Mutating an antibody Fv against a Complex 1 LYR protein

The binder covers a mostly helical surface of a Complex 1 LYR protein domain-containing protein from Percomorphaceae. One helical stretch presents lysines among small polar and aliphatic side chains, and another presents acidic and greasy ones. Every structure and binding verdict here comes from computation, and none from measurement.

Target sequence: MAASTRSQVISLYKVMLKESSRFPSYNYRTYALRRVRDAFRANREVEDPKAVERLMDEGEQMLALIQRQV

Starting Fv: VH: QVQLQESGPGLVEPSGTLSLTCAVSGGSFGKDLSWTWVRQTPGTGLEWIGEIDYEGKTYYNPSLKSRVTISVDKSKNQFSLKLSSVIAADTAAYYCARSDSDLGDFDYWGQGTLVTVSS VL: DIQMTQSPSSLSASVGDRVSITCRASQNIRYFVNWYQQKPGKAPKLLINAALSRQSGVPSRVSGSGSGTDFTLTISSLQSEDFATYYCQQSSPYPLTFGQGTKVEIK

Predicted starting complex, target first:
Amino acid sequence: MAASTRSQVISLYKVMLKESSRFPSYNYRTYALRRVRDAFRANREVEDPKAVERLMDEGEQMLALIQRQV
Amino acid sequence: QVQLQESGPGLVEPSGTLSLTCAVSGGSFGKDLSWTWVRQTPGTGLEWIGEIDYEGKTYYNPSLKSRVTISVDKSKNQFSLKLSSVIAADTAAYYCARSDSDLGDFDYWGQGTLVTVSS
Amino acid sequence: DIQMTQSPSSLSASVGDRVSITCRASQNIRYFVNWYQQKPGKAPKLLINAALSRQSGVPSRVSGSGSGTDFTLTISSLQSEDFATYYCQQSSPYPLTFGQGTKVEIK
Repeated sequence: MAASTRSQVISLYKVMLKESSRFPSYNYRTYALRRVRDAFRANREVEDPKAVERLMDEGEQMLALIQRQV
Repeated sequence: QVQLQESGPGLVEPSGTLSLTCAVSGGSFGKDLSWTWVRQTPGTGLEWIGEIDYEGKTYYNPSLKSRVTISVDKSKNQFSLKLSSVIAADTAAYYCARSDSDLGDFDYWGQGTLVTVSS
Repeated sequence: DIQMTQSPSSLSASVGDRVSITCRASQNIRYFVNWYQQKPGKAPKLLINAALSRQSGVPSRVSGSGSGTDFTLTISSLQSEDFATYYCQQSSPYPLTFGQGTKVEIK
């Protein structure tokens, strides 16, 4: 049916990195990229379905916020 | 600067095998990439045929999967499509494309090649 | 399989108009939608990935929005080069599927 839960989390972080790299301010861009990379590293092995769903919901909200700012 | 180019016969007899090759230049078969075939007709629009990922795993459209084979020749930097037992409905423009395996976004496409199935 | 339903199937508009194309997925696909532009005789060109992320070189007048099941591609001020057919595509579950297309014609 859907891609694996790990693949979805990886996809989310890839999109967040892409959008964060487009912030015009060097300092904010560097900070945003570091935060996203740290979150990815901390959550890359999460496979519990409830935890994955929470991460996806939180990440999608953050992605929408990032898109509004770029 | 990645470029993809389809090649193969433009005419195939009914019940024969459609065989296409996509040459990749300006890039290589890398981790996180998938290599895809898509076809298009005015009647059916764009249809995903299938793809092959870095690990060689294939994913096929269920509507075609008994007839489709996608393969990679890394030494020639090429991937290929074979569609067996073709019928008139398989007449289409065939495109090869590249995507990120996790995003499924086709960022580079070949120019497309028309394949006609006719007796 | 996920059906992607685009509307309208075609539209006519003038340079400078704001146009919107919608795409509805038959089930929740979160943000896993891509948008393409295709001109006659050419391959599709990726405009938007992940519902809202604009590809490099795509002008800011082209934007994507939506999540879940309803997605929109908007061109805020139509230009002559925007005359094309637009497709949405879902990228969550296999098989990957496309909408039927929306032809944008200049009035």

Numbering is sequential along each chain, not by an antibody scheme. Binder residues are marked heavy or light, and unmarked residues are the target's. At the start, heavy Asp32, Asp100 and Asp102 form salt bridges with Lys14, light Arg30 pairs with Asp57 and Glu60, and light CDR-L2 lies along Val15, Lys18, Glu19 and Arg22. The template is the best design so far, initially this Fv.

The first design combines heavy p.Asp102Asn and light p.Pro93Leu, and is probably a much weaker binder than the template. Heavy Asp102, in CDR-H3, hydrogen-bonds to Ser7 and Ser11 besides pairing with Lys14, while light Pro93, in CDR-L3, only grazes Ala2. Asparagine gives up the charge with little change in shape, but no reliable pose emerges to show what each mutation does.

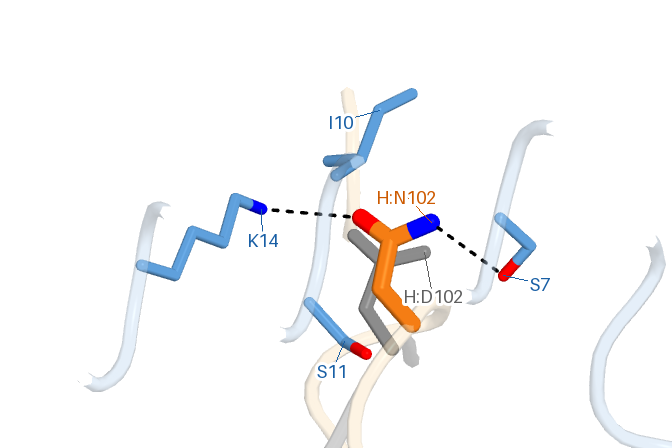
Heavy p.Asp102Asn beside Ser7, Ile10, Ser11 and Lys14, with the old side chain gray, the new one orange and target residues blue. Throughout, dashed lines are the polar contacts of just the one model drawn; the text counts only contacts that most of the models share.

Heavy p.Asp102Tyr is modelled with light p.Leu52Phe, and the pair appears to enhance binding. Heavy Tyr102 gives up the aspartate's salt bridge and hydrogen bonds but still lies against Ser7, Ile10, Ser11 and Lys14. In CDR-L2, light Leu52 rests on Gln67 alone, whereas phenylalanine also reaches Glu19 and Leu63. Broad rings plausibly cover these helices better, though the credit cannot be divided. Both mutations enter the template.

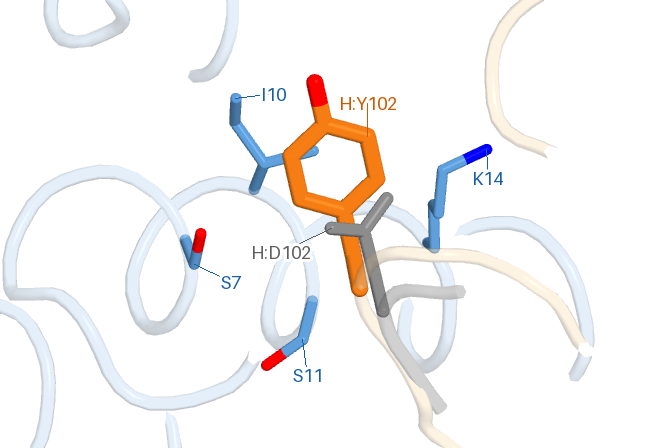
Heavy p.Asp102Tyr with Ser7, Ile10, Ser11 and Lys14.

Heavy p.Tyr102Lys with light p.Pro93Phe is thought to leave the binder far less able to bind. The complex has no dependable pose. Lysine replaces the ring resting on Lys14 with a like charge, a possible source of repulsion, but the bulkier light Phe93, where proline merely brushes Ala3, may contribute too.

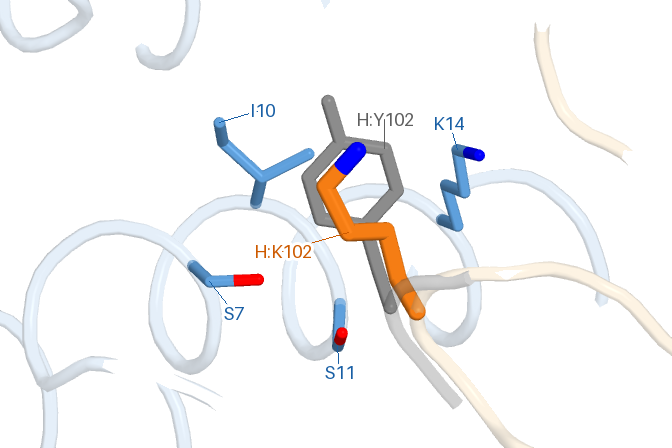
Heavy p.Tyr102Lys with Ser7, Ile10, Ser11 and Lys14.

Heavy p.Tyr59Ile together with light p.Ser53Arg is predicted to weaken binding. Heavy Ile59, in CDR-H2, loses the tyrosine's contact with Met1. Light Arg53 trades the serine's hydrogen bonds to Lys18 and Glu19 for a Glu19 salt bridge and packing against Val15 and Lys18. The pose shifts and light Tyr31 loses its hold on Ser11 and Met56, so the long arginine may fit poorly despite its new charge pair. The template stays.

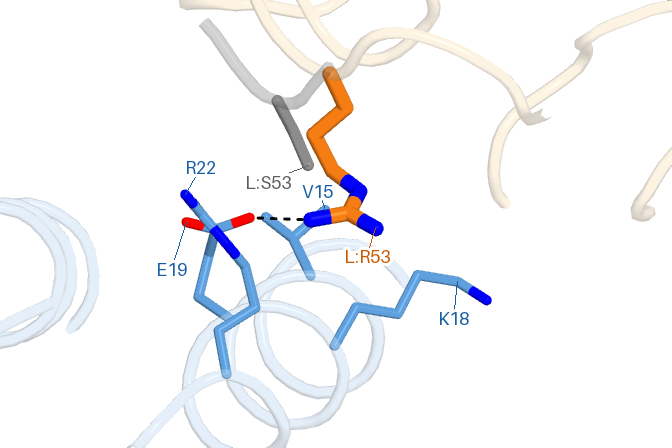
Light p.Ser53Arg with Val15, Lys18, Glu19 and Arg22.

Heavy p.Tyr102Arg, light p.Phe32Arg and light p.Ser92Phe are predicted to make a far poorer binder. No trustworthy pose results. Arginines replace both the ring on Lys14 and the CDR-L1 ring that spans Gln8, Ser11 and Met56, while light position 92 gains bulk near Ala3 and Gln8. Lost aromatic packing and added positive charge are both plausible causes.

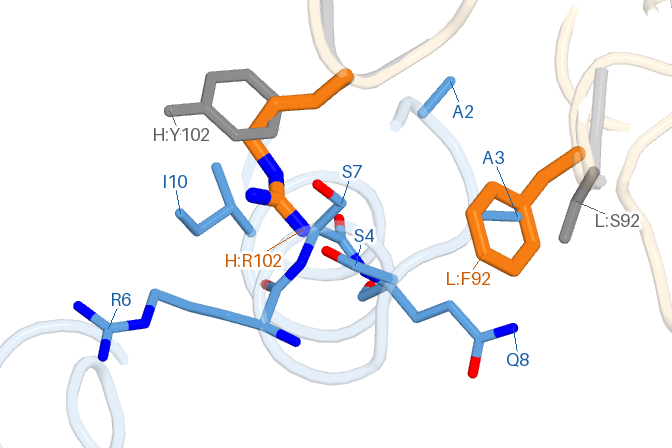
Heavy p.Tyr102Arg and light p.Ser92Phe, laid onto the earlier design's pose, near Ala3, Ser4, Arg6, Ser7, Gln8 and Ile10.

My read on heavy p.Asp32Phe, p.Asp100Gln and p.Tyr102Trp is a large predicted loss in affinity. Both remaining salt-bridge partners of Lys14, in CDR-H1 and CDR-H3, disappear as the ring beside it grows. An uncompensated lysine could explain the lack of a settled pose, although tryptophan may also be too large.

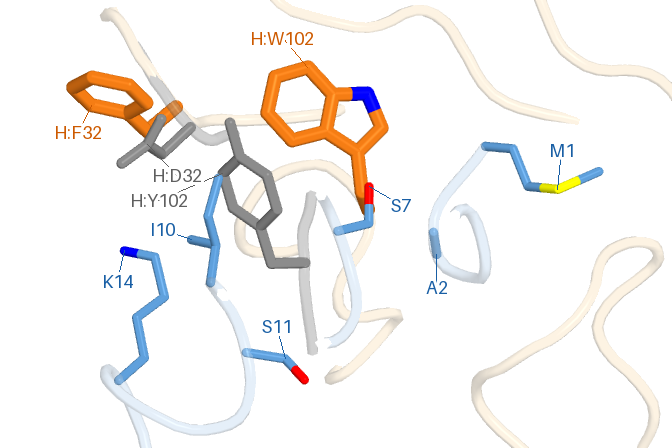
Heavy p.Tyr102Trp and p.Asp32Phe, laid onto the earlier design's pose, near Ser7, Ile10, Ser11 and Lys14.

Versus the template, light p.Arg30Leu is probably a much weaker binder. This CDR-L1 arginine lies on Met56 and forms salt bridges with Asp57 and Glu60. Leucine could offer greasy contact but cannot pair with either acid, and the model finds no convincing pose. Since the mutation stands alone, the predicted loss belongs to this position, most likely to its charge and reach.

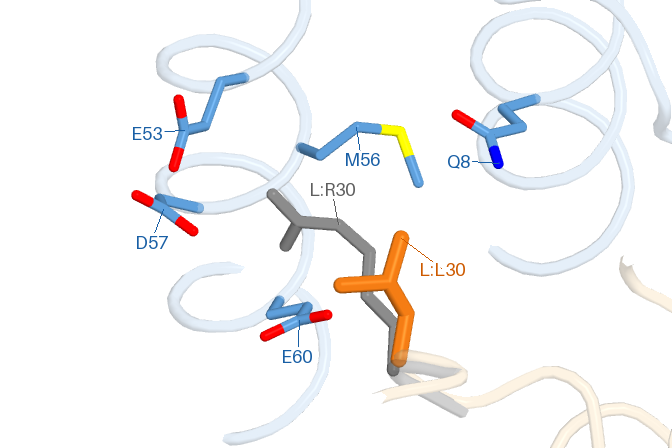
Light p.Arg30Leu with Glu53, Met56, Asp57 and Glu60.

The next model carries light p.Ala50Ile, p.Arg54Asp and p.Pro93Tyr, which appear to impair binding severely. Light Ala50 sits against Val15, where isoleucine might be crowded. Light Arg54 bonds to Lys18 and Arg22 through backbone hydrogen bonds, which aspartate could in principle keep, and light Pro93 hardly meets Ala3. Without a credible pose, the cause stays open.

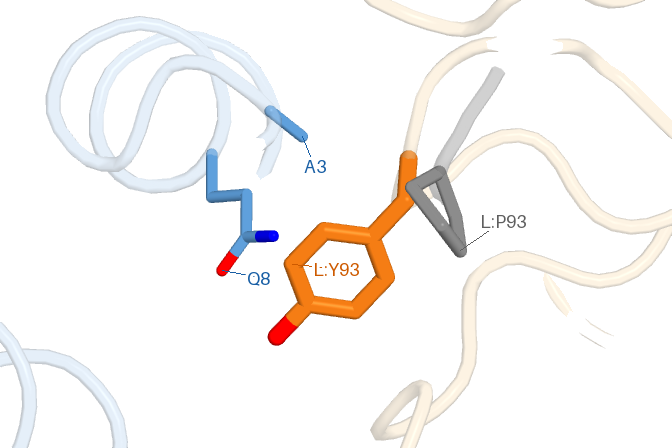
Light p.Pro93Tyr with Ala3 and Gln8.

Heavy p.Ser34Thr, heavy p.Leu103Val and light p.Tyr31Met are thought to leave the binder better able to bind. Heavy position 34 makes no lasting target contact either way. Heavy Val103 keeps the leucine's contact with Ser11 and adds Lys14. Light Met31 gives up the tyrosine's hydrogen bonds to Ser11 and the Leu12 backbone, along with its Met56 contact, and nestles against Leu12 and Glu60. A flexible, nonpolar chain may suit this spot between the helices, though no mutation is isolated. All three carry forward.

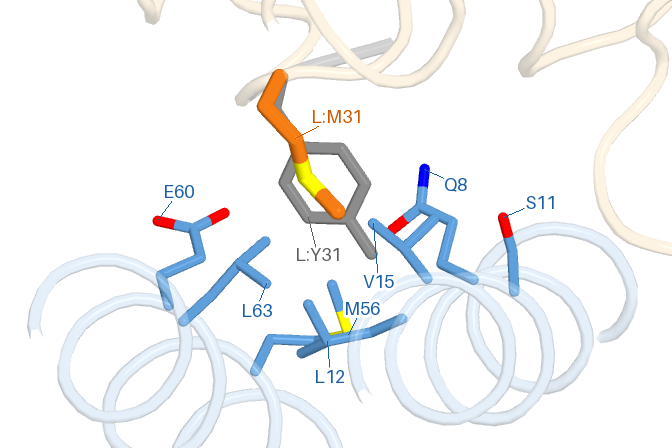
Light p.Tyr31Met with Gln8, Ser11, Leu12, Met56 and Glu60.

Light p.Ser92Ala is predicted to leave binding essentially unchanged. The serine hydrogen-bonds to Gln8, which alanine only skims. That bond seems to add little, perhaps because water serves the glutamine equally well. The template keeps serine.

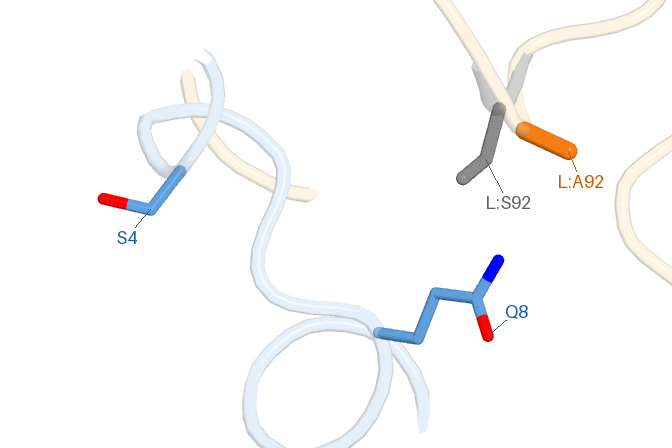
Light p.Ser92Ala with Ser4 and Gln8.

Heavy p.Tyr102Pro, light p.Phe52Leu and light p.Tyr94Phe are predicted to give about as good a binder as the template. Heavy Pro102 retains only Ser7 and Ile10, light Leu52 retains Leu63 and Gln67 but loses Val15 and Glu19, and light position 94 stays off the target. Heavy Asp100 exchanges its Lys14 salt bridge for a backbone hydrogen bond, while light Arg30 gains a salt bridge with Glu53. Gains may offset losses, and neither ring looks indispensable. None of these mutations is kept.

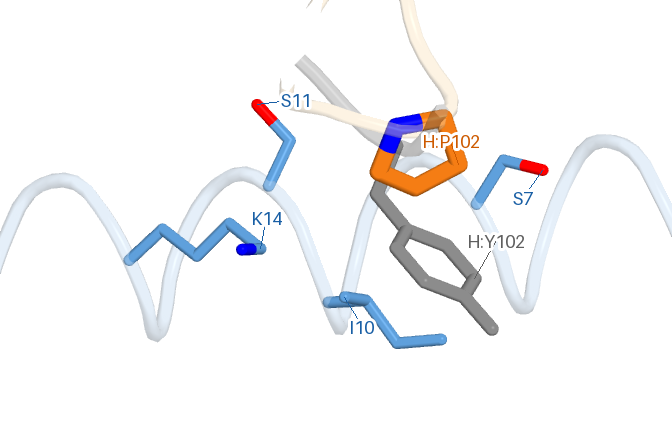
Heavy p.Tyr102Pro with Ser7, Ile10, Ser11 and Lys14.

I read heavy p.Gly104Lys as a probable gain in affinity. Neither residue at this CDR-H3 position touches the target steadily, so direct contacts do not explain it. Elsewhere, heavy Tyr102 gains a backbone hydrogen bond to Ser11, light Asn28 meets Met1, and light Arg30 bonds to Ser4. Replacing a flexible glycine may steady the loop. This design becomes the template.

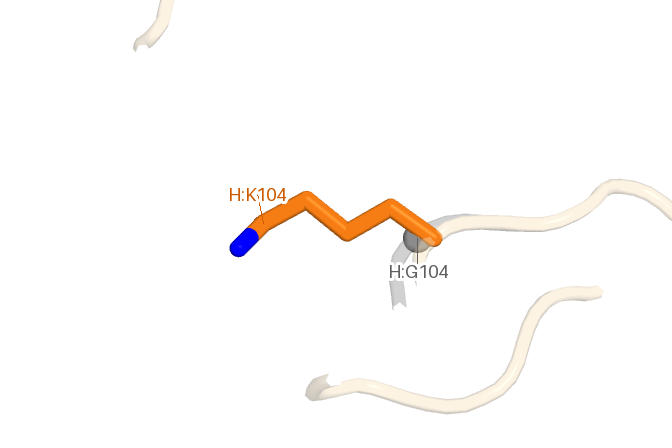
Heavy p.Gly104Lys, with no target residue near enough to be drawn.

The design with light p.Asn28Gly, p.Ser53Asn and p.Ser56Val is probably a far weaker binder. Light Gly28 largely lets go of Met1, and light Val56 loses the serine's faint contact with Arg22. Light Asn53 fails to keep the serine's hydrogen bonds to Lys18 and Glu19, and light Asn49 and Arg54 also lose their bonds to Lys18. As with arginine, a larger residue at light position 53 may unseat the loop, though neither substitution is tested alone.

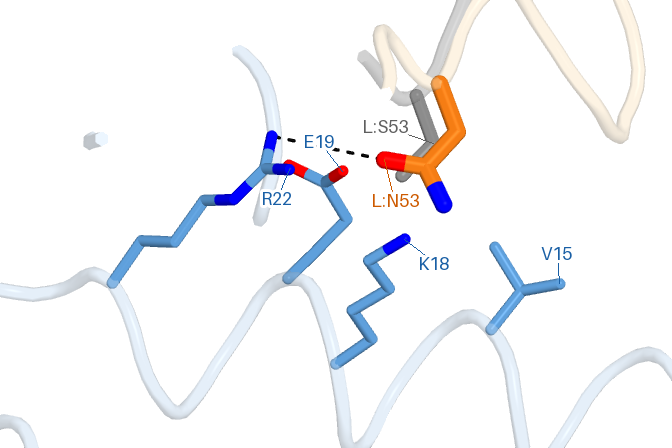
Light p.Ser53Asn with Val15, Lys18, Glu19 and Arg22.

Modelled together, heavy p.Asp32Gln, heavy p.Tyr102Thr and light p.Asn49Asp appear to impair binding. Heavy Gln32 loses the salt bridge to Lys14. Heavy Thr102 hydrogen-bonds to that lysine and keeps Ile10 and Ser11, but leaves Ser7. In the framework, light Asp49 turns a hydrogen bond with Lys18 into a salt bridge, while light Arg54 loses its bond there. The new charge pair apparently cannot cover the losses, and the template stands.

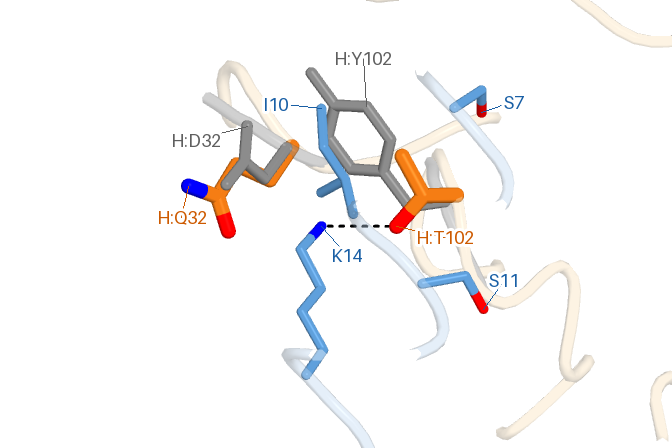
Heavy p.Tyr102Thr and p.Asp32Gln with Ser7, Ile10, Ser11 and Lys14.

Light p.Gln55Asn, p.Ser91Val and p.Pro93Leu are thought to leave the binder better able to bind. The shorter light Asn55 drops the glutamine's hydrogen bond to Lys18, light position 91 stays away from the target, and light Leu93 just brushes Ala2. Light Ser92 now bonds to Gln8 through the backbone, and heavy Val103 leaves Ser11. These contacts do not explain the predicted gain. Leucine at light position 93 is tolerated here, which casts suspicion on heavy Asn102 in the first design, although the background differs. All three mutations are kept.

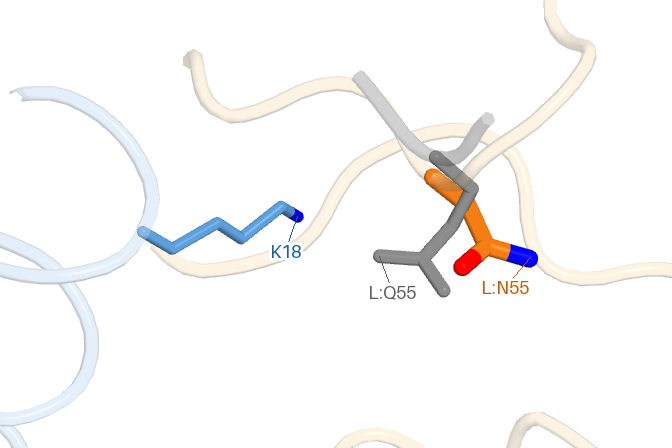
Light p.Gln55Asn with Lys18.

This design is the best overall, predicted to bind far better than the starting Fv, with a confidently modelled interface. It carries heavy p.Ser34Thr, p.Asp102Tyr, p.Leu103Val and p.Gly104Lys, and light p.Tyr31Met, p.Leu52Phe, p.Gln55Asn, p.Ser91Val and p.Pro93Leu.

Final Fv: VH: QVQLQESGPGLVEPSGTLSLTCAVSGGSFGKDLTWTWVRQTPGTGLEWIGEIDYEGKTYYNPSLKSRVTISVDKSKNQFSLKLSSVIAADTAAYYCARSDSYVKDFDYWGQGTLVTVSS VL: DIQMTQSPSSLSASVGDRVSITCRASQNIRMFVNWYQQKPGKAPKLLINAAFSRNSGVPSRVSGSGSGTDFTLTISSLQSEDFATYYCQQVSLYPLTFGQGTKVEIK

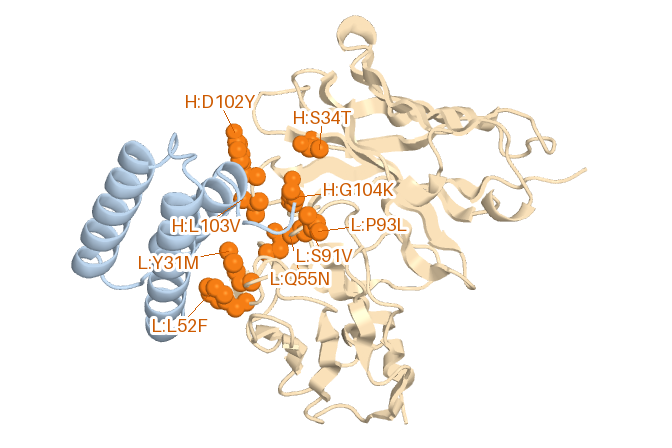
The whole final complex, with the target pale blue, the binder pale orange and side chains that differ from the start as orange spheres.

The predictions favor a binder that answers the target's charges on both helices. The clearest requirement is arginine at light position 30, facing Glu53, Asp57 and Glu60. Lys14 is best met by aspartates at heavy positions 32 and 100, with tyrosine at heavy position 102 lying across Ser7, Ile10 and Ser11, although proline there is tolerated in one combination. Nonpolar packing fills out the interface: light Met31 on Leu12, light Phe32 on Gln8 and Met56, light Ala50 on Val15, and light Phe52, or possibly leucine, on Leu63 and Gln67. A small serine at light position 53 suits Lys18 and Glu19, and lysine is preferred to glycine at heavy position 104 despite making no steady contact.

The predictions argue against leucine in place of light Arg30. On the weaker evidence of combined mutations, they also disfavor a positive charge at heavy position 102, stripping the acids from around Lys14, and enlarging light Ser53, even when that adds a salt bridge.